The target is the HigA family addiction module antidote protein from Verrucomicrobiae.

Target sequence: MNLKTNPAAGLIHDELEARGIAASRAAEGMHIPRSRLSDIFGGRKGVSVDTALRIERYLGISASLLMRLQADFDLSKATREKGAELKRTIKPLTV

Starting antibody Fv, numbered sequentially along each chain: VH: QVQLQESGPGLVAPSQSLSITCTVSGFSLTPSGINWVRQPPGKGLEWLGMIEGKGKTYYNSALKSRLSISKDNSKSQVFLKMNSLHTDDTARYYCARRKYKFLRYWGQGTTLTVSS VL: DIVLTQSPASLSASVGETVTITCRASGNIDLILAWYQQKQGKSPQLLVYYVYFLADGVPSRFSGSGSGTQYSLKINSLQPEDFGSYYCQHAYKTPYTFGGGTKLEIK

Every structure and binding outcome here is a computational prediction, not a measurement.

## Candidate 1

Q: VH Glu52 grazes target Ala18, and VL Tyr52 rests on target Arg68. Might VH Glu52Leu with VL Tyr52Arg make a weaker predicted binder?

A: Not weaker; stronger, in fact, as modelled, and this becomes the working design. Leu52 packs against target Ala18, Arg52 forms a salt bridge with target Asp72, and VL Tyr49 meets target Leu65. Both nonpolar packing and charge pairing may contribute.

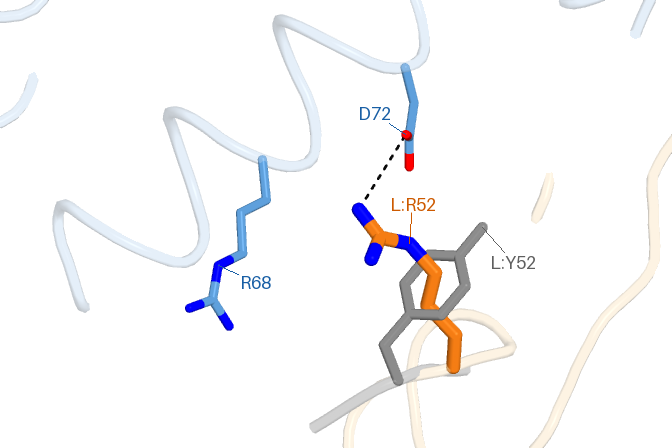
VL Tyr52Arg, with the old side chain gray, the new one orange, and target Arg68 and Asp72 blue. These views use one predicted model apiece and draw its polar contacts as dashes; some don't hold up in repeat predictions, and the text doesn't count them.

## Candidate 2

Q: VH Tyr100 contacts target Leu11, Ile61 and Leu65 and hydrogen-bonds to Glu15 and Ser62; VL Thr94 has no lasting contact. Would VH Tyr100Glu with VL Thr94Arg bind better or worse than the working design?

A: Better, by prediction, and both mutations are kept. Glu100 still engages target Leu65 and the Ser62 backbone, while Arg94 finds no steady partner. VL Asp30 loses its hydrogen bonds to the target, but VH Arg98 pairs with target Asp14 and VH Lys101 reaches target Leu11. These neighboring gains may outweigh the losses.

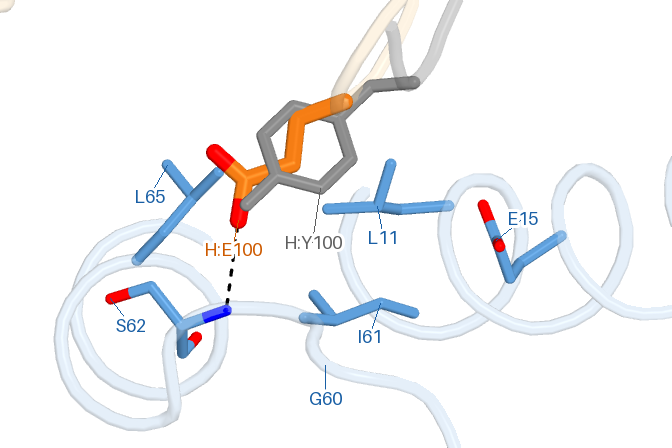
VH Tyr100Glu near target Leu11, Ile61, Ser62 and Leu65.

## Candidate 3

Q: VH Leu52 lies against target Ala18, whose backbone hydrogen-bonds to VH Gly53. True or false: VH Leu52Ile with Gly53Leu changes binding very little.

A: False; predicted binding deteriorates, and neither is kept. Ile52 still contacts target Ala18, but the backbone hydrogen bond disappears. Leucine may be too bulky at VH position 53 for such a close approach.

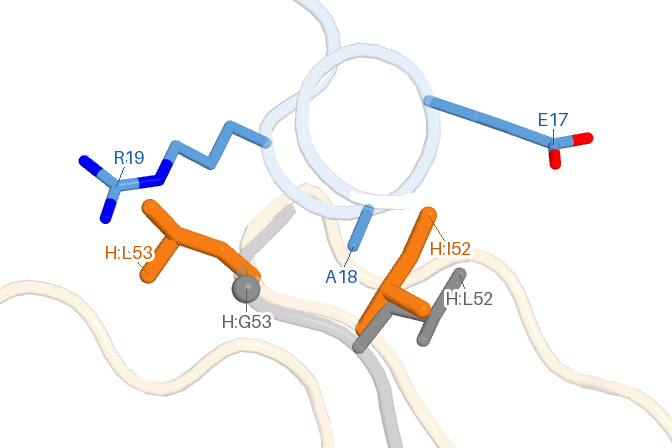
VH Leu52Ile and Gly53Leu beside target Glu17, Ala18 and Arg19.

## Candidate 4

Q: VL Tyr50 covers target Leu65 and Leu69, and VL Phe53 covers target Leu65 and Arg68. Does VL Tyr50Ser with Phe53Asn make a weaker binder?

A: Yes, a far weaker predicted binder, and the pair is dropped. No reliable binding arrangement emerges. Small polar side chains probably cannot cover these helical leucines as the rings do.

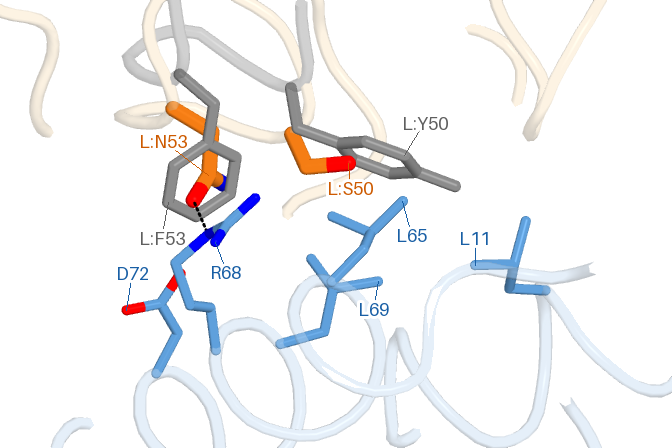
VL Tyr50Ser and Phe53Asn with target Leu65, Arg68 and Leu69.

## Candidate 5

Q: VH Lys101 touches target Leu11 and salt-bridges to Asp14; VL Phe53 sits on target Leu65 and Arg68. Would VH Lys101Leu with VL Phe53Ser bind better or worse?

A: Neither; the prediction is about the same, so the working design stands. Leu101 keeps the packing without the salt bridge, and Ser53 only brushes target Arg68. New contacts may compensate: VH Leu52 and Tyr58 reach target Glu17, and VL Asp30 meets target Leu3.

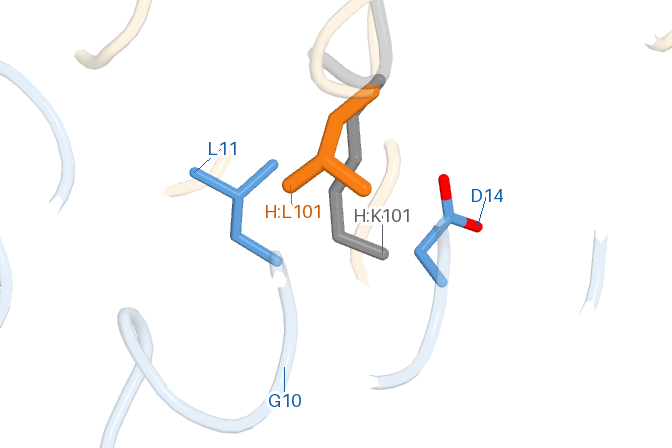
VH Lys101Leu near target Gly10, Leu11 and Asp14.

## Candidate 6

Q: VH Tyr58 skims target Glu17, and VL Tyr50 lies over target Leu65 and Leu69. True or false: VH Tyr58Arg with VL Tyr50Phe hardly changes binding.

A: False; computed binding worsens, and both are discarded. Arg58 salt-bridges to target Glu17, and Phe50 adds target Leu11 to the ring's partners. These apparent gains do not explain the decline.

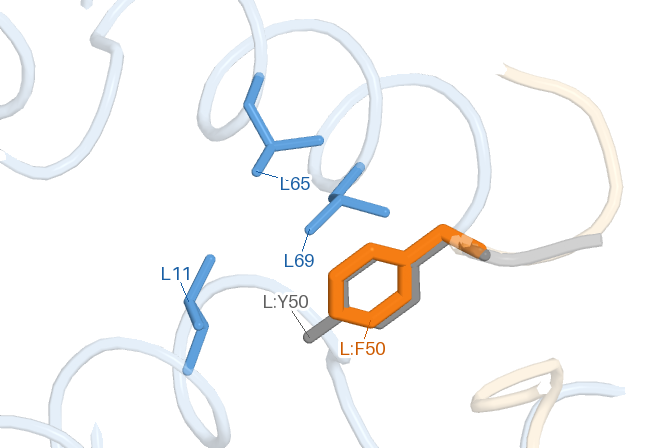
VL Tyr50Phe beside target Leu11, Leu65 and Leu69.

## Candidate 7

Q: VH Pro31 leans on target Arg19, and VL Arg52 pairs with target Asp72. Might VH Pro31Gly with VL Arg52Tyr weaken the binder?

A: Yes, it is predicted to be weaker, and neither is adopted. The restored tyrosine returns to target Arg68, giving up the salt bridge, while Gly31 scarcely reaches target Arg19. Either the lost charge pair or a more flexible loop could be responsible.

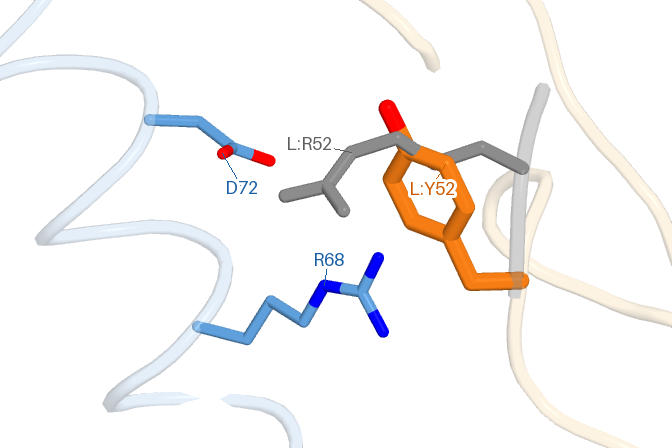
VL Arg52Tyr with target Arg68 and Asp72.

## Candidate 8

Q: VH Leu52 and Lys54 contact target Ala18 and Gly20, respectively. Would VH Leu52Ile with Lys54Asp bind better or worse?

A: Worse than the working design, as modelled, so both are left behind. The new residues keep the same partners, leaving the cause unclear. Isoleucine's branching may fit less well, or aspartate may be unwelcome near acidic target Glu17.

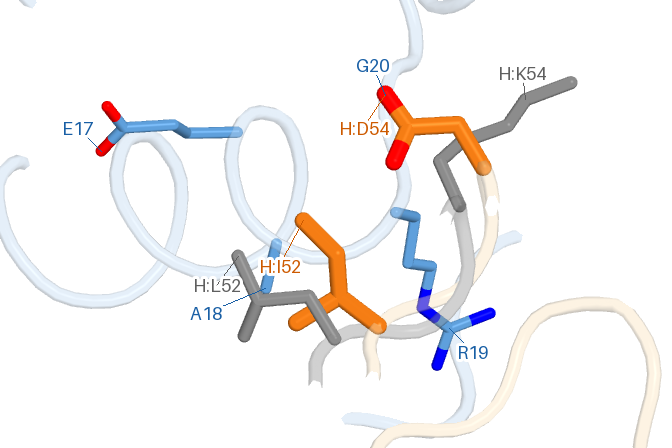
VH Leu52Ile and Lys54Asp along target Glu17 through Gly20.

## Candidate 9

Q: VH Lys54 touches target Gly20; VH Glu100 engages target Leu65 and the Ser62 backbone. True or false: VH Lys54Arg with Glu100Ile changes binding very little.

A: True, by prediction, and the working design is unchanged. Arg54 adds a hydrogen bond to the target Gly20 backbone, while Ile100 moves onto target Leu11 and Ile61. Among other shifts, VH Arg98 switches from target Asp14 to Glu15, and VL Tyr50 leaves target Leu65. Gains and losses plausibly cancel.

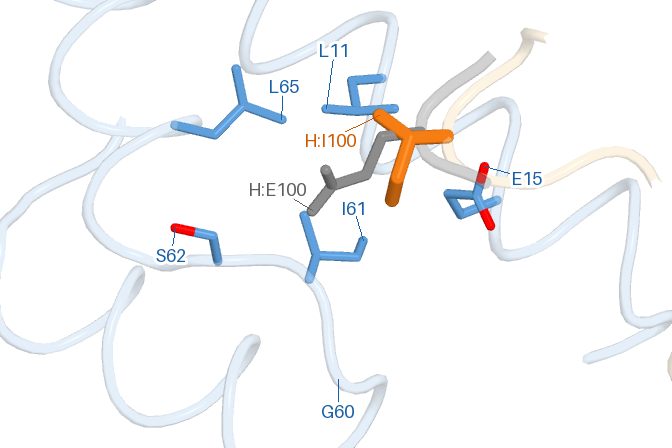
VH Glu100Ile near target Leu11, Ile61, Ser62 and Leu65.

## Candidate 10

Q: VH Lys101 engages target Leu11 and Asp14, and VL Tyr50 covers target Leu65 and Leu69. Does VH Lys101Arg with VL Tyr50Lys make a weaker binder?

A: Yes, predicted binding is much weaker, and the pair is rejected. The complex is too uncertain to assign contacts. A charge replacing the ring on the leucines is a likely cause, though the larger arginine could contribute.

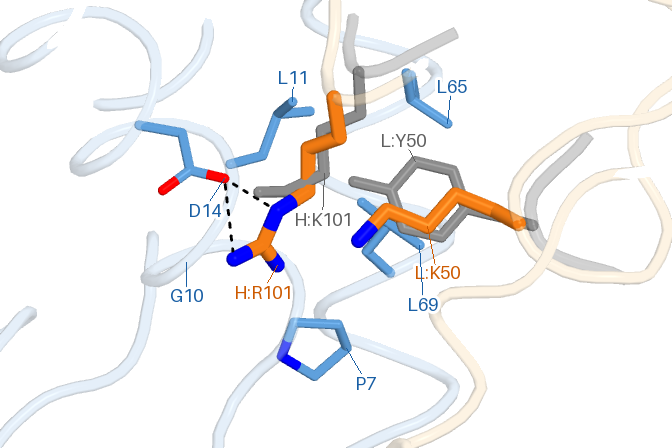
VH Lys101Arg and VL Tyr50Lys with target Leu11, Asp14, Leu65 and Leu69.

## Candidate 11

Q: VH Pro31 rests on target Arg19, and VL framework residue Tyr49 on target Leu65. Would VH Pro31Leu with VL Tyr49Phe bind better or worse?

A: Neither; computed binding is about the same, and they are not carried forward. Phe49 retains target Leu65, suggesting that this contact needs no hydroxyl. The Leu31 backbone hydrogen-bonds to target Arg19, and contacts appear elsewhere with target Glu15 and Glu17, without evident benefit.

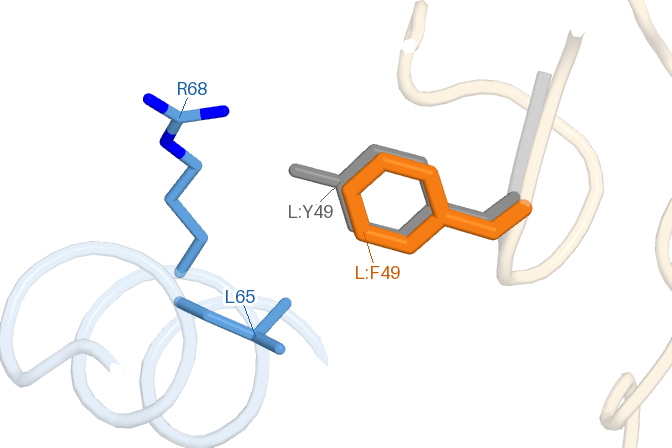
VL Tyr49Phe beside target Leu65 and Arg68.

## Candidate 12

Q: VH Gly53 shares a backbone hydrogen bond with target Ala18; VL Asp30 grazes target Leu3 and Thr5. True or false: VH Gly53Ala with VL Asp30Gly makes little difference to binding.

A: False; predicted binding improves, and both join the working design. Ala53 preserves the hydrogen bond and adds packing against target Arg19, while Gly30 only brushes target Leu3 and Pro7. Target Glu17 gains contact with VH Leu52 and a salt bridge with VL Arg94. A methyl group may fill space too tight for leucine, although its effect is not isolated.

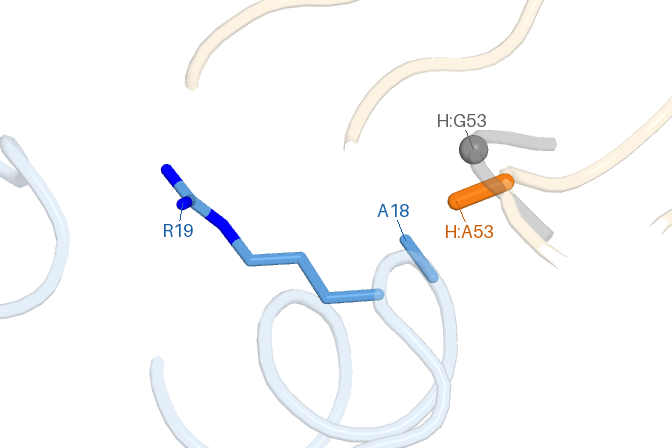
VH Gly53Ala with target Ala18 and Arg19.

## Candidate 13

Q: VL Tyr49 and Tyr50 share target Leu65, and Tyr50 also covers target Leu69. Might VL Tyr49Phe with Tyr50Asn weaken the binder?

A: Yes, greatly, according to the prediction, and neither is kept. Phe49 holds its contact, but Asn50 retains only target Leu69. The binder shifts, separating VH Glu100 from target Ser62 and Leu65 and bringing VL Arg52 near like-charged target Arg68. Since candidate 11 tolerates Phe49, Asn50 is the likelier cause.

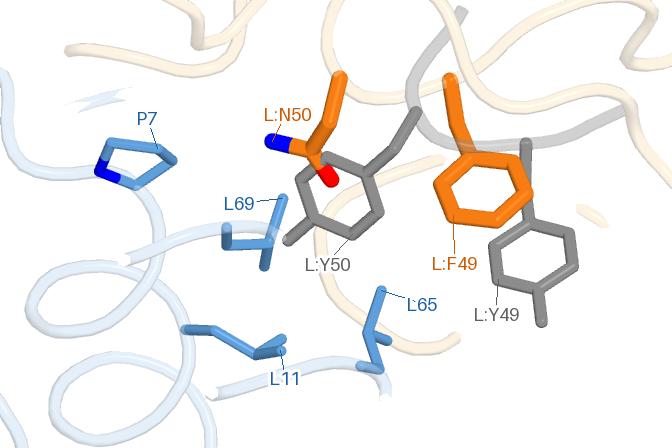
VL Tyr49Phe and Tyr50Asn near target Pro7, Leu11, Leu65 and Leu69.

## Candidate 14

Q: VH Leu52 lies against target Glu17 and Ala18, and VH Arg98 pairs with target Asp14. Would VH Leu52Asn with Arg98Pro bind better or worse?

A: Worse, as computed, so the working design stays. Asn52 keeps target Ala18 and hydrogen-bonds to the Glu17 backbone, but Pro98 has no stable partner. The new bond may not repay the lost salt bridge, and proline could also distort the loop.

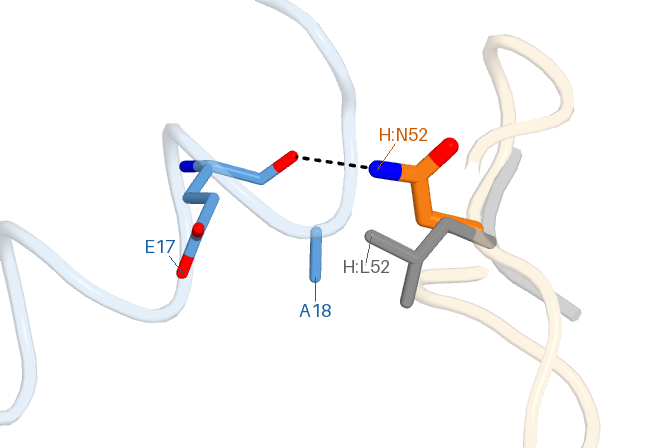
VH Leu52Asn beside target Glu17 and Ala18.

## Candidate 15

Q: VH Leu52 contacts target Glu17 and Ala18; VL Tyr50 contacts target Leu65 and Leu69. True or false: VH Leu52Thr with VL Tyr50Phe changes binding very little.

A: False; modelled binding deteriorates sharply, and both are dropped. The shorter Thr52 hardly reaches target Ala18, which probably costs useful packing. Phe50 covers target Leu11, Leu65 and Leu69 yet again accompanies a decline, hinting that the tyrosine hydroxyl matters in a way the contacts do not reveal.

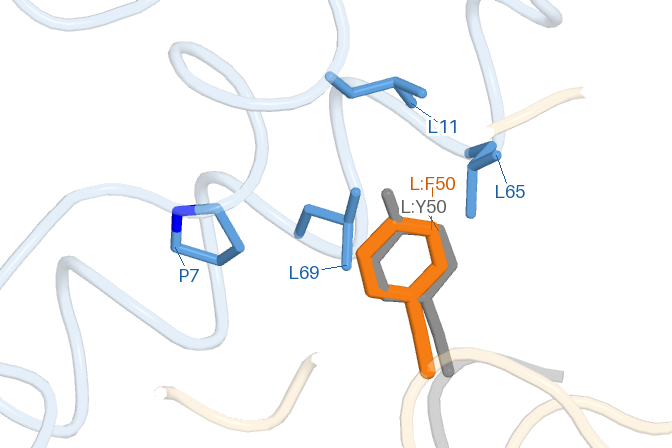
VL Tyr50Phe with target Pro7, Leu11, Leu65 and Leu69.

## Candidate 16

Q: VH Pro31 now only skims target Arg19, and VL Tyr92 has no persistent target contact. Does VH Pro31Asn with VL Tyr92Asp make a weaker binder?

A: Not weaker; it is predicted to be stronger, and both are kept. Asn31 likewise skims target Arg19, and Asp92 has no steady partner, so the contacts leave this gain unexplained.

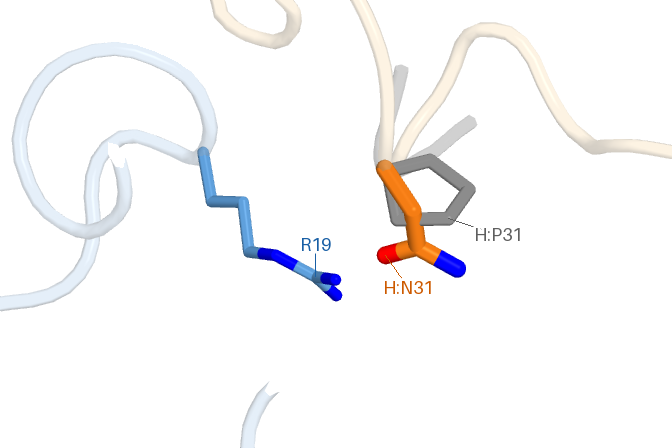
VH Pro31Asn near target Arg19.

## The resulting design

Candidate 16 is the best overall, with a confidently modelled interface and far better predicted binding than the start. It carries VH Pro31Asn, Glu52Leu, Gly53Ala and Tyr100Glu, plus VL Asp30Gly, Tyr52Arg, Tyr92Asp and Thr94Arg.

Final sequence: VH: QVQLQESGPGLVAPSQSLSITCTVSGFSLTNSGINWVRQPPGKGLEWLGMILAKGKTYYNSALKSRLSISKDNSKSQVFLKMNSLHTDDTARYYCARRKEKFLRYWGQGTTLTVSS VL: DIVLTQSPASLSASVGETVTITCRASGNIGLILAWYQQKQGKSPQLLVYYVRFLADGVPSRFSGSGSGTQYSLKINSLQPEDFGSYYCQHADKRPYTFGGGTKLEIK

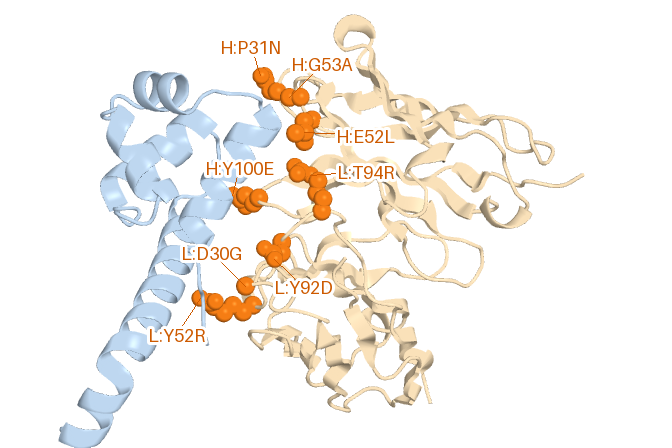
The final complex, with the target pale blue, the binder pale orange, and side chains that differ from the start as orange spheres.

## What this target wants

The predictions favor aromatic cover for target Leu65 and Leu69, above all from VL Tyr50, flanked by the more tolerant VL positions 49 and 53. They also favor positive partners for the target's acidic residues: VL Arg52 for Asp72, VL Arg94 for Glu17, and VH Arg98 and Lys101 for Asp14, although leucine appears tolerable at VH 101.

Along target Glu17 to Gly20, the preferred fit is VH Leu52, a small Ala53 that preserves the backbone hydrogen bond, and lysine or arginine at VH 54. VH 100 seems to need no ring, with glutamate reaching the target Ser62 backbone.

Because the mutations come in pairs, individual preferences remain inferences. The predictions argue against replacing VL Tyr50, even with phenylalanine, or VH Leu52, even with isoleucine. They also disfavor bulk at VH 53, negative charge at VH 54, and removing the salt bridges of VH Arg98 or VL Arg52.